# A nanobody meets a Bacillus cupin

Our starting design is a nanobody of 117 residues, sitting against a largely hydrophobic set of strands and a neighboring loop on a cupin domain-containing protein from Bacillus. The structures are all computed, so take every effect on binding as a prediction rather than a measurement.

Here is the target: MIEDDGNYMTCPFIPFDNETKFEVYKMEIKSGGVHKSNPHYKGVKEYVFVSTGNIEIEIEDKVYRASSGEAVVFPGDVYHTYKNIGETTVSTFILFFYPNR

And here is the starting binder: EVQLVESGGGLVQTGGSLRLSCTASGSISSFDFMGWYRQVPGTQYELVAGIFNGGNILYEDSVKGRFTISRDNAKNTLYLQMNSLKPEDTGMYYCAGLSIELVKISWGQGTQVTVSS

Predicted starting complex, target first:
């Protein structure tokens, strides 16, 4: 499940569940990789759990950074960009919570 | 931090059965999702079976009807009963638990399952 330019990969980790309203993907970004994400459904809340490496997440005009063992939680219904400005692949899990689905 | 330890793997002939156990160092009722994943060398991890906090259960298509996931909250243990095993079921089996509130995914170290012809 490689996406876009070959530096950004996702695959399913936990399929969507109608009762709990969430799904989870594994995401990896190679060094120097950038992935721009379009807004998801209105009200979606996004959790990015960093397993290894470092990630930079640009949300509108602000930048947030997270390292191994940390997470970023933000509204997934706005434009956001994942960046790996480090020298190693970043490995994460992304949880999408869909309160209106 | 809740630790997960798998057991019950081993070598079994085609058509045989195994029961995997995943024992937690703390309460498993705090997980929003628990699941069994397997990895065949050279491949990505795949979800074999999972159970959500609300009780919904998922199975990979190739194991439906042969595998049964269950949990015992009093023993803090997740189980995978594996029947009618096939060589393609061979792999390292991992237990994982997701807690949204704690913002954490816990993994076990894995237990090997090998199914011979």

Numbering runs sequentially along each chain, without an antibody scheme. The binder's CDR3 lays L98, I100, V103 and I105 across target F22, Y47, F49, F93 and L95. CDR1 meets target I14 and F22, CDR2 reaches the loop carrying target P15 and D17, and the binder's framework residues Y37 and W107 rest against target F13. Each round alters the best binder so far, which we'll call the working design.

## Round 1: I100->L

We begin in CDR3, where binder I100 touches target F22, Y47 and L95. We evaluate I100->L for its effect on binding, and the predicted call is neutral. Leucine keeps target Y47 and L95 but loses F22, while binder L98 picks up target F49. The two similar side chains seem interchangeable here, and we keep the starting design.

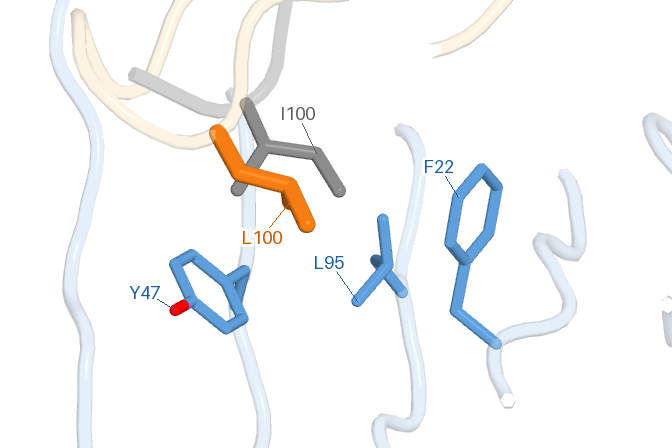
I100->L is shown with the old side chain in gray, the new one in orange, and target F22, Y47 and L95 in blue. These views use one predicted model apiece and draw its polar contacts as dashes; the text goes by what most predictions agree on, which may be fewer bonds.

## Round 2: F33->L

In CDR1, binder F33 leans on target I14. F33->L is likely a large setback. The variant has no reliable placement on the target, so contacts can't tell us why. Perhaps this version of the interface depends on the ring's bulk. We keep F33.

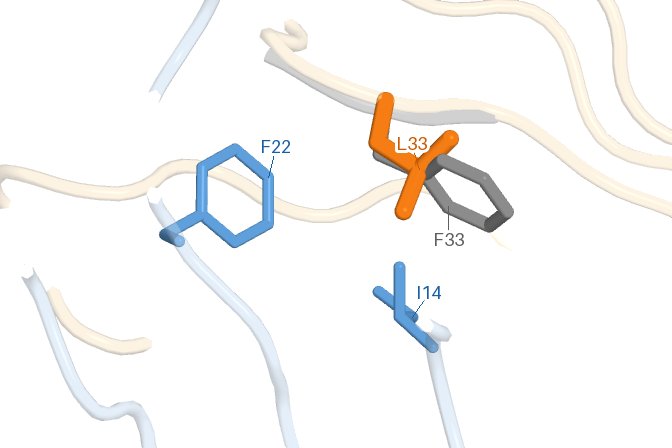
F33->L is overlaid on the earlier pose, beside target I14 and F22.

## Round 3: F33->M, L98->H and I105->S

Now we make three changes together. Binder F33 touches target I14, while in CDR3, L98 touches target F22 and L95, and I105 touches target F93. We log this variant as likely far looser than the working design, with no dependable pose. Putting polar histidine and serine against hydrophobic strands is a plausible cause, but we can't separate the changes, and we keep none.

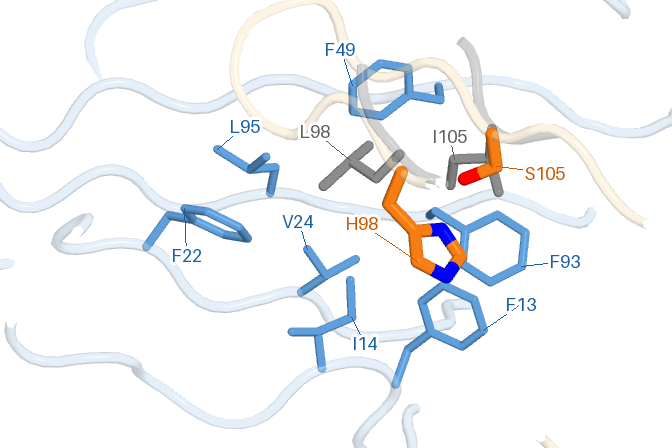
L98->H and I105->S are overlaid on the earlier pose, near target F22, F49, F93 and L95.

## Round 4: G54->H, L98->I and I100->L

Binder G54, in CDR2, just grazes target E19. Binder L98 and I100 share target F22 and L95, and I100 also meets target Y47. The predicted call on this combination is favorable, and it becomes the working design.

The histidine hydrogen-bonds to target D17 and E19. Binder I98 only brushes target I14, V24 and L95, and L100 meets target Y47 and L95. Elsewhere, binder Y37 loses its hydrogen bond to the backbone of target F13, and binder V103 trades target F49 for V73. A hydrogen-bond donor should suit that acidic loop, though no variant isolates the histidine's share.

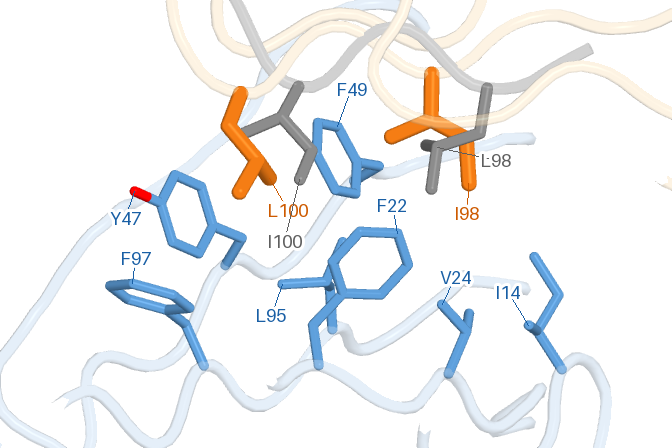
I100->L and L98->I appear among target I14, F22, V24, Y47 and L95.

## Round 5: V103->A

Binder V103 now lies against target Y47 and V73. Trimming it to alanine is likely a setback. Alanine holds target Y47 but no longer reaches V73, and that lost coverage may outweigh a new contact between binder L100 and target F22. Valine stays.

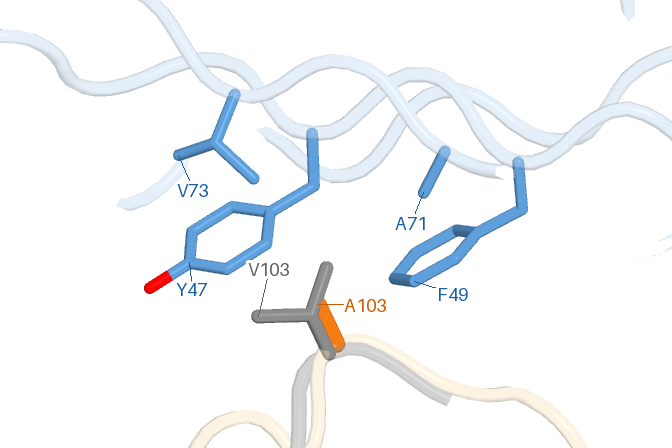
V103->A appears with target Y47, F49, A71 and V73.

## Round 6: F52->Y

In CDR2, binder F52 touches target I14, D17, T20 and F22, and this change adds a hydroxyl to its ring. The variant is predicted to bind more tightly than the working design, so we carry it forward. Tyrosine gives up target I14, keeps the other contacts and hydrogen-bonds to the backbone of target P15, while binder N56 loses its bond to target D17. A ring with a polar tip plausibly suits this border between strand and loop.

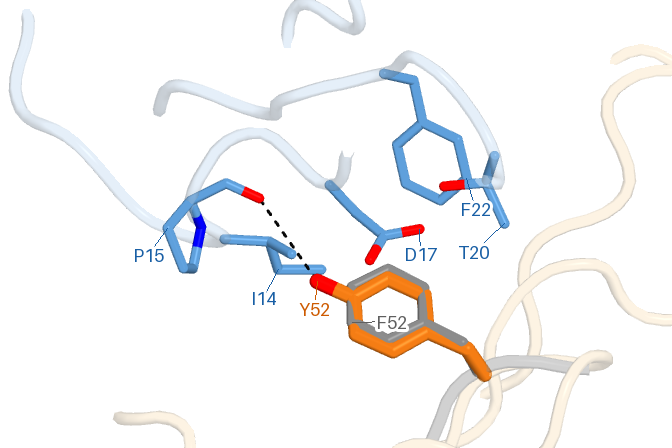
F52->Y appears with target I14, P15, D17, T20 and F22.

## Round 7: F33->L

We return to binder F33, still against target I14, and try leucine in the current working design. The computed verdict on binding is favorable, and we keep it. Leucine touches both target I14 and F22. Binder L100 also gains target F22, and binder Q44 hydrogen-bonds to target E28, although Y52 loses its backbone bond.

Remember that this same change fared very badly in round 2. The binder has since changed at positions 52, 54, 98 and 100, which presumably alters how leucine fits. A change's value depends on its surroundings.

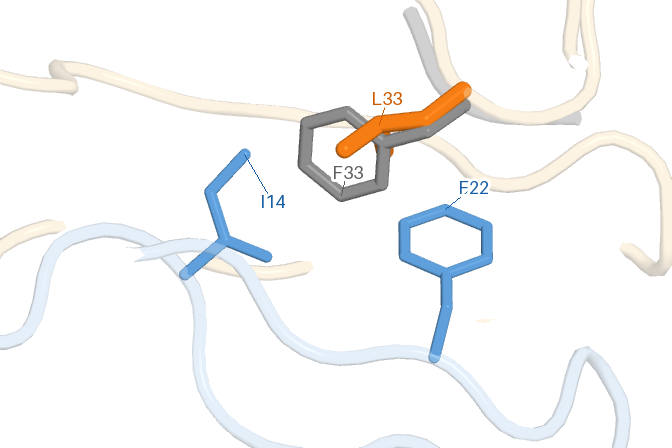
F33->L appears beside target I14 and F22.

## Round 8: L33->E

Next we put glutamate where binder L33 meets target I14 and F22. This is likely a major setback, and no trustworthy pose emerges. The probable cost is burying a negative charge between hydrophobic side chains, so leucine stays.

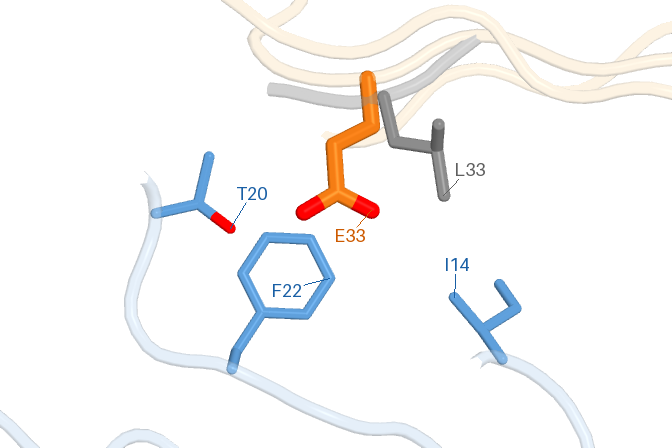
L33->E is overlaid on the earlier pose, near target I14, T20 and F22.

## Round 9: D32->L

Next door in CDR1, binder D32 rests on target F22. With leucine there, predicted binding is far looser than the working design's, and the placement is uncertain. You might expect leucine to suit an aromatic neighbor, and the contacts don't explain the result. The aspartate, which we retain, may support the shape of CDR1 or face the solvent.

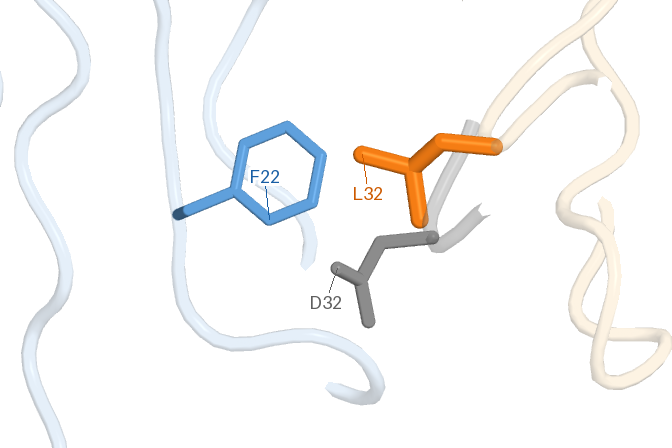
D32->L appears beside target F22.

## Round 10: I105->G

Binder I105 now covers target F49 and F93. We evaluate glycine in its place, and the prediction is strongly unfavorable, with no settled pose. Glycine removes the hydrophobic side chain and frees the backbone, and either could unseat CDR3. We keep isoleucine.

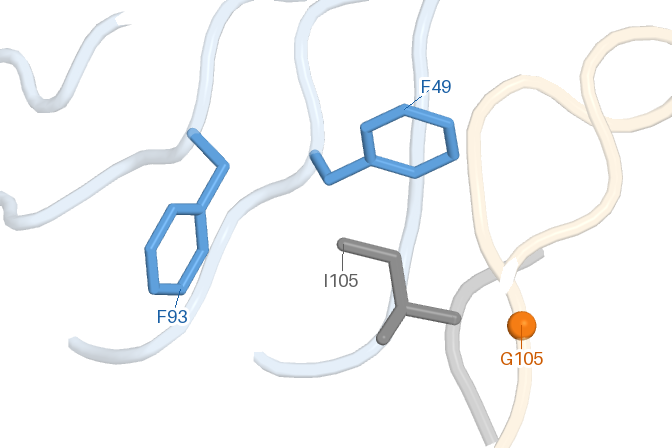
I105->G is overlaid on the earlier pose, beside target F49 and F93.

## Round 11: L100->F

Binder L100 nestles among target F22, Y47, L95 and F97. L100->F is likely a large step backward, and the complex can't be modeled with confidence. Since isoleucine and leucine both fit at this position, a rigid ring may be too bulky, even among aromatic neighbors. Leucine stays.

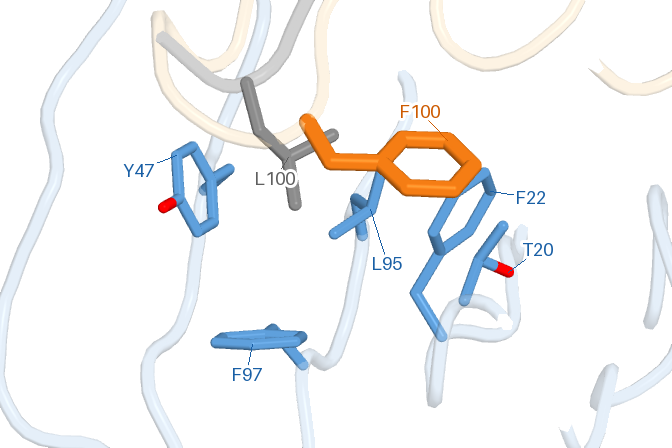
L100->F is overlaid on the earlier pose, among target F22, Y47, L95 and F97.

## Round 12: L33->A, Y52->W and L100->F

Here all three CDRs change. Binder L33 touches target I14 and F22, Y52 now touches target D17 and T20, and L100 occupies the pocket we just visited. Expected binding is far weaker than the working design's, with no credible pose, so we discard the set. L100->F did badly alone and could be explanation enough, which leaves the other two changes unresolved.

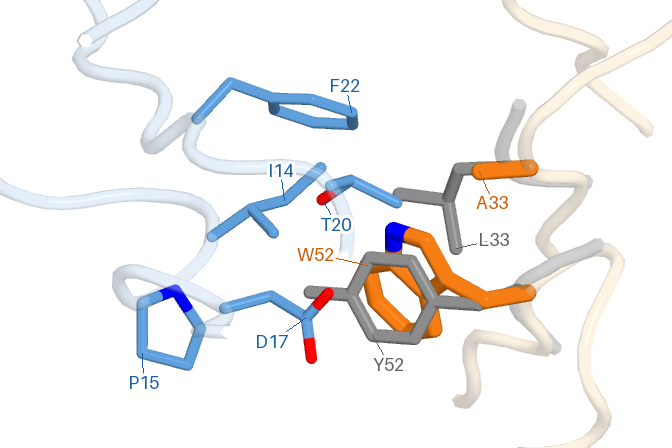
Y52->W and L33->A are overlaid on the earlier pose, near target I14, D17, T20 and F22.

## Round 13: L33->Y, L100->R and V103->A

Binder L33 and L100 start from those same contacts, and V103 touches target Y47 and V73. The predicted call on this trio is strongly unfavorable. Tyrosine keeps only target I14, and arginine lies along target Y47, L95 and F97, so both let go of target F22. Alanine merely skims its neighbors, and binder Q44 loses its bond to target E28. A charge in the hydrophobic pocket is a reasonable suspect, though it isn't tested alone. We keep none of these.

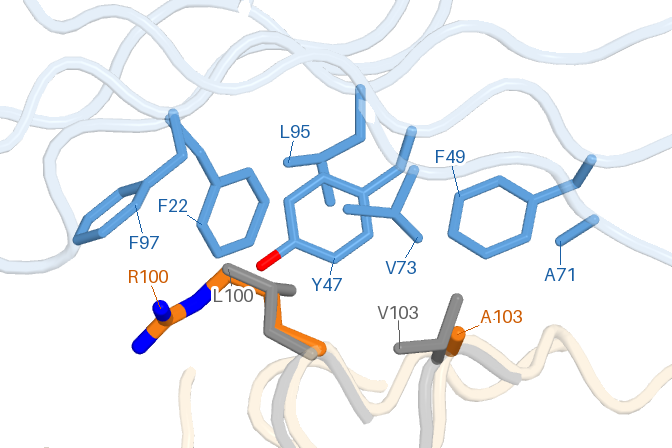
L100->R and V103->A appear with target F22, Y47, V73, L95 and F97.

## Round 14: L102->E, V103->A and I105->F

Within CDR3, binder L102 has no lasting contact with the target, V103 touches target Y47 and V73, and I105 touches target F49 and F93. Together these changes are likely an improvement, and all three enter the working design.

Phenylalanine keeps target F49 and F93 and adds F13, forming an aromatic cluster, while binder I98 gains target L95. Glutamate makes no steady contact, and alanine keeps only target Y47. Because V103->A alone hurt earlier, it may be a passenger here. The new ring is a plausible source of the gain, but we can't separate it from its companions.

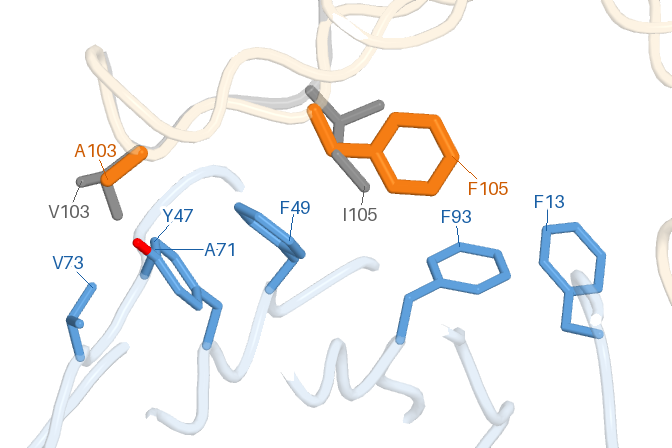
V103->A and I105->F appear with target F13, Y47, F49, V73 and F93.

## Round 15: Y52->G, A103->K and F105->L

Binder Y52 meets target D17 and T20, A103 meets target Y47, and F105 sits among target F13, F49 and F93. We log the variant as likely much looser than the working design, and set it aside. It finds no convincing pose. Removing two rings and placing a long, charged lysine by hydrophobic strands could each contribute.

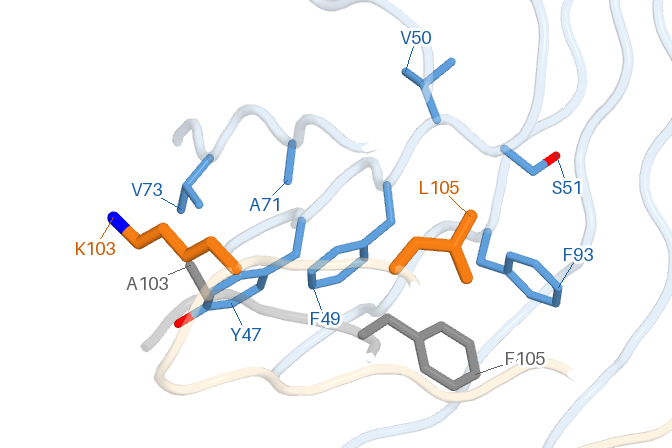
F105->L and A103->K are overlaid on the earlier pose, near target Y47, F49, V73 and F93.

## Round 16: Y52->R, L58->F and F105->W

Binder Y52 and F105 start as before, and L58, in CDR2, rests on target P15. The computed effect on binding is strongly unfavorable, so the working design stands.

Arginine forms a salt bridge with target D17 and hydrogen-bonds to target T20 and the P15 backbone, while binder F58 touches target I14 and P15. Tryptophan, however, meets target F49 and V50 and leaves F13 and F93. Binder Y45 also loses target F13, and binder W107 loses target F93, although binder L47 picks up F13. Disturbing the aromatic cluster may cost more than the new polar bonds return, though no change is isolated.

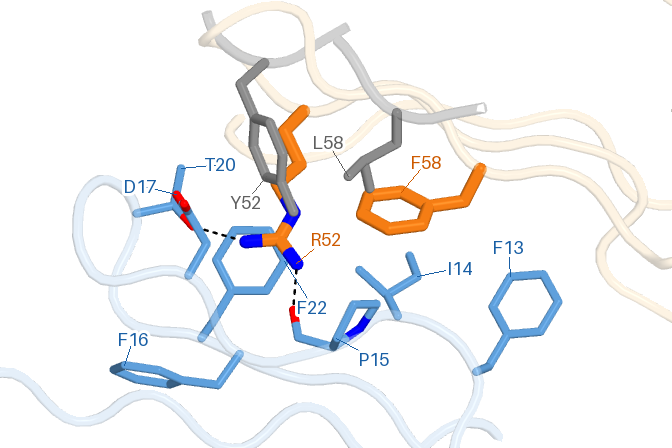
Y52->R and L58->F appear with target I14, P15, D17, T20 and F22.

## What this target wants

The best design overall comes from round 14, and its sequence is: EVQLVESGGGLVQTGGSLRLSCTASGSISSFDLMGWYRQVPGTQYELVAGIYNHGNILYEDSVKGRFTISRDNAKNTLYLQMNSLKPEDTGMYYCAGISLEEAKFSWGQGTQVTVSS

It carries F33->L, F52->Y, G54->H, L98->I, I100->L, L102->E, V103->A and I105->F. It is predicted to bind far better than the starting design, with a confidently modeled interface.

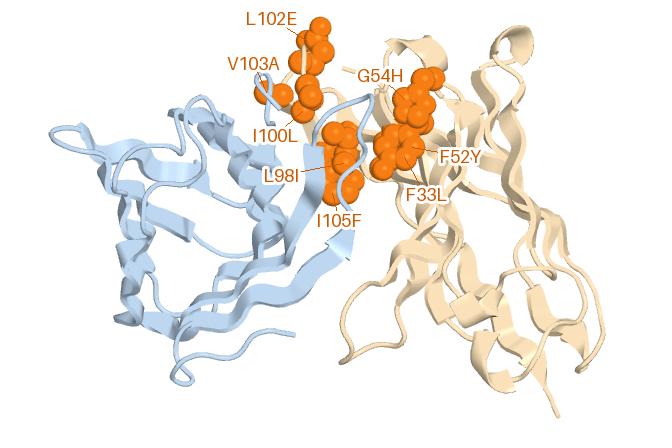
The whole final complex shows the target in pale blue, the binder in pale orange, and side chains that differ from the start as orange spheres.

So what should you take away? Over the target's strands, the predictions favor hydrophobic side chains of well-matched size. Binder position 100 wants an aliphatic residue such as leucine among target F22, Y47, L95 and F97, with binder I98 alongside. Position 105 wants hydrophobic bulk, and the best design's phenylalanine joins target F13, F49 and F93, supported by binder Y37, Y45 and W107. Position 33 favors leucine against target I14 and F22, but only with the accompanying CDR2 and CDR3 changes.

At the target's acidic loop, the predictions favor rings that can hydrogen-bond: tyrosine at binder 52 and, less certainly, histidine at 54. They also favor keeping aspartate at 32 and a small hydrophobic residue at 103, where valine beats alanine in the only direct comparison.

They argue against glutamate at binder 33, phenylalanine at 100 and glycine at 105, and more tentatively against charges at 100 or 103 and tryptophan at 105. Extra bulk and extra hydrogen bonds are not enough by themselves, and the favored designs keep the hydrophobic patch snugly covered.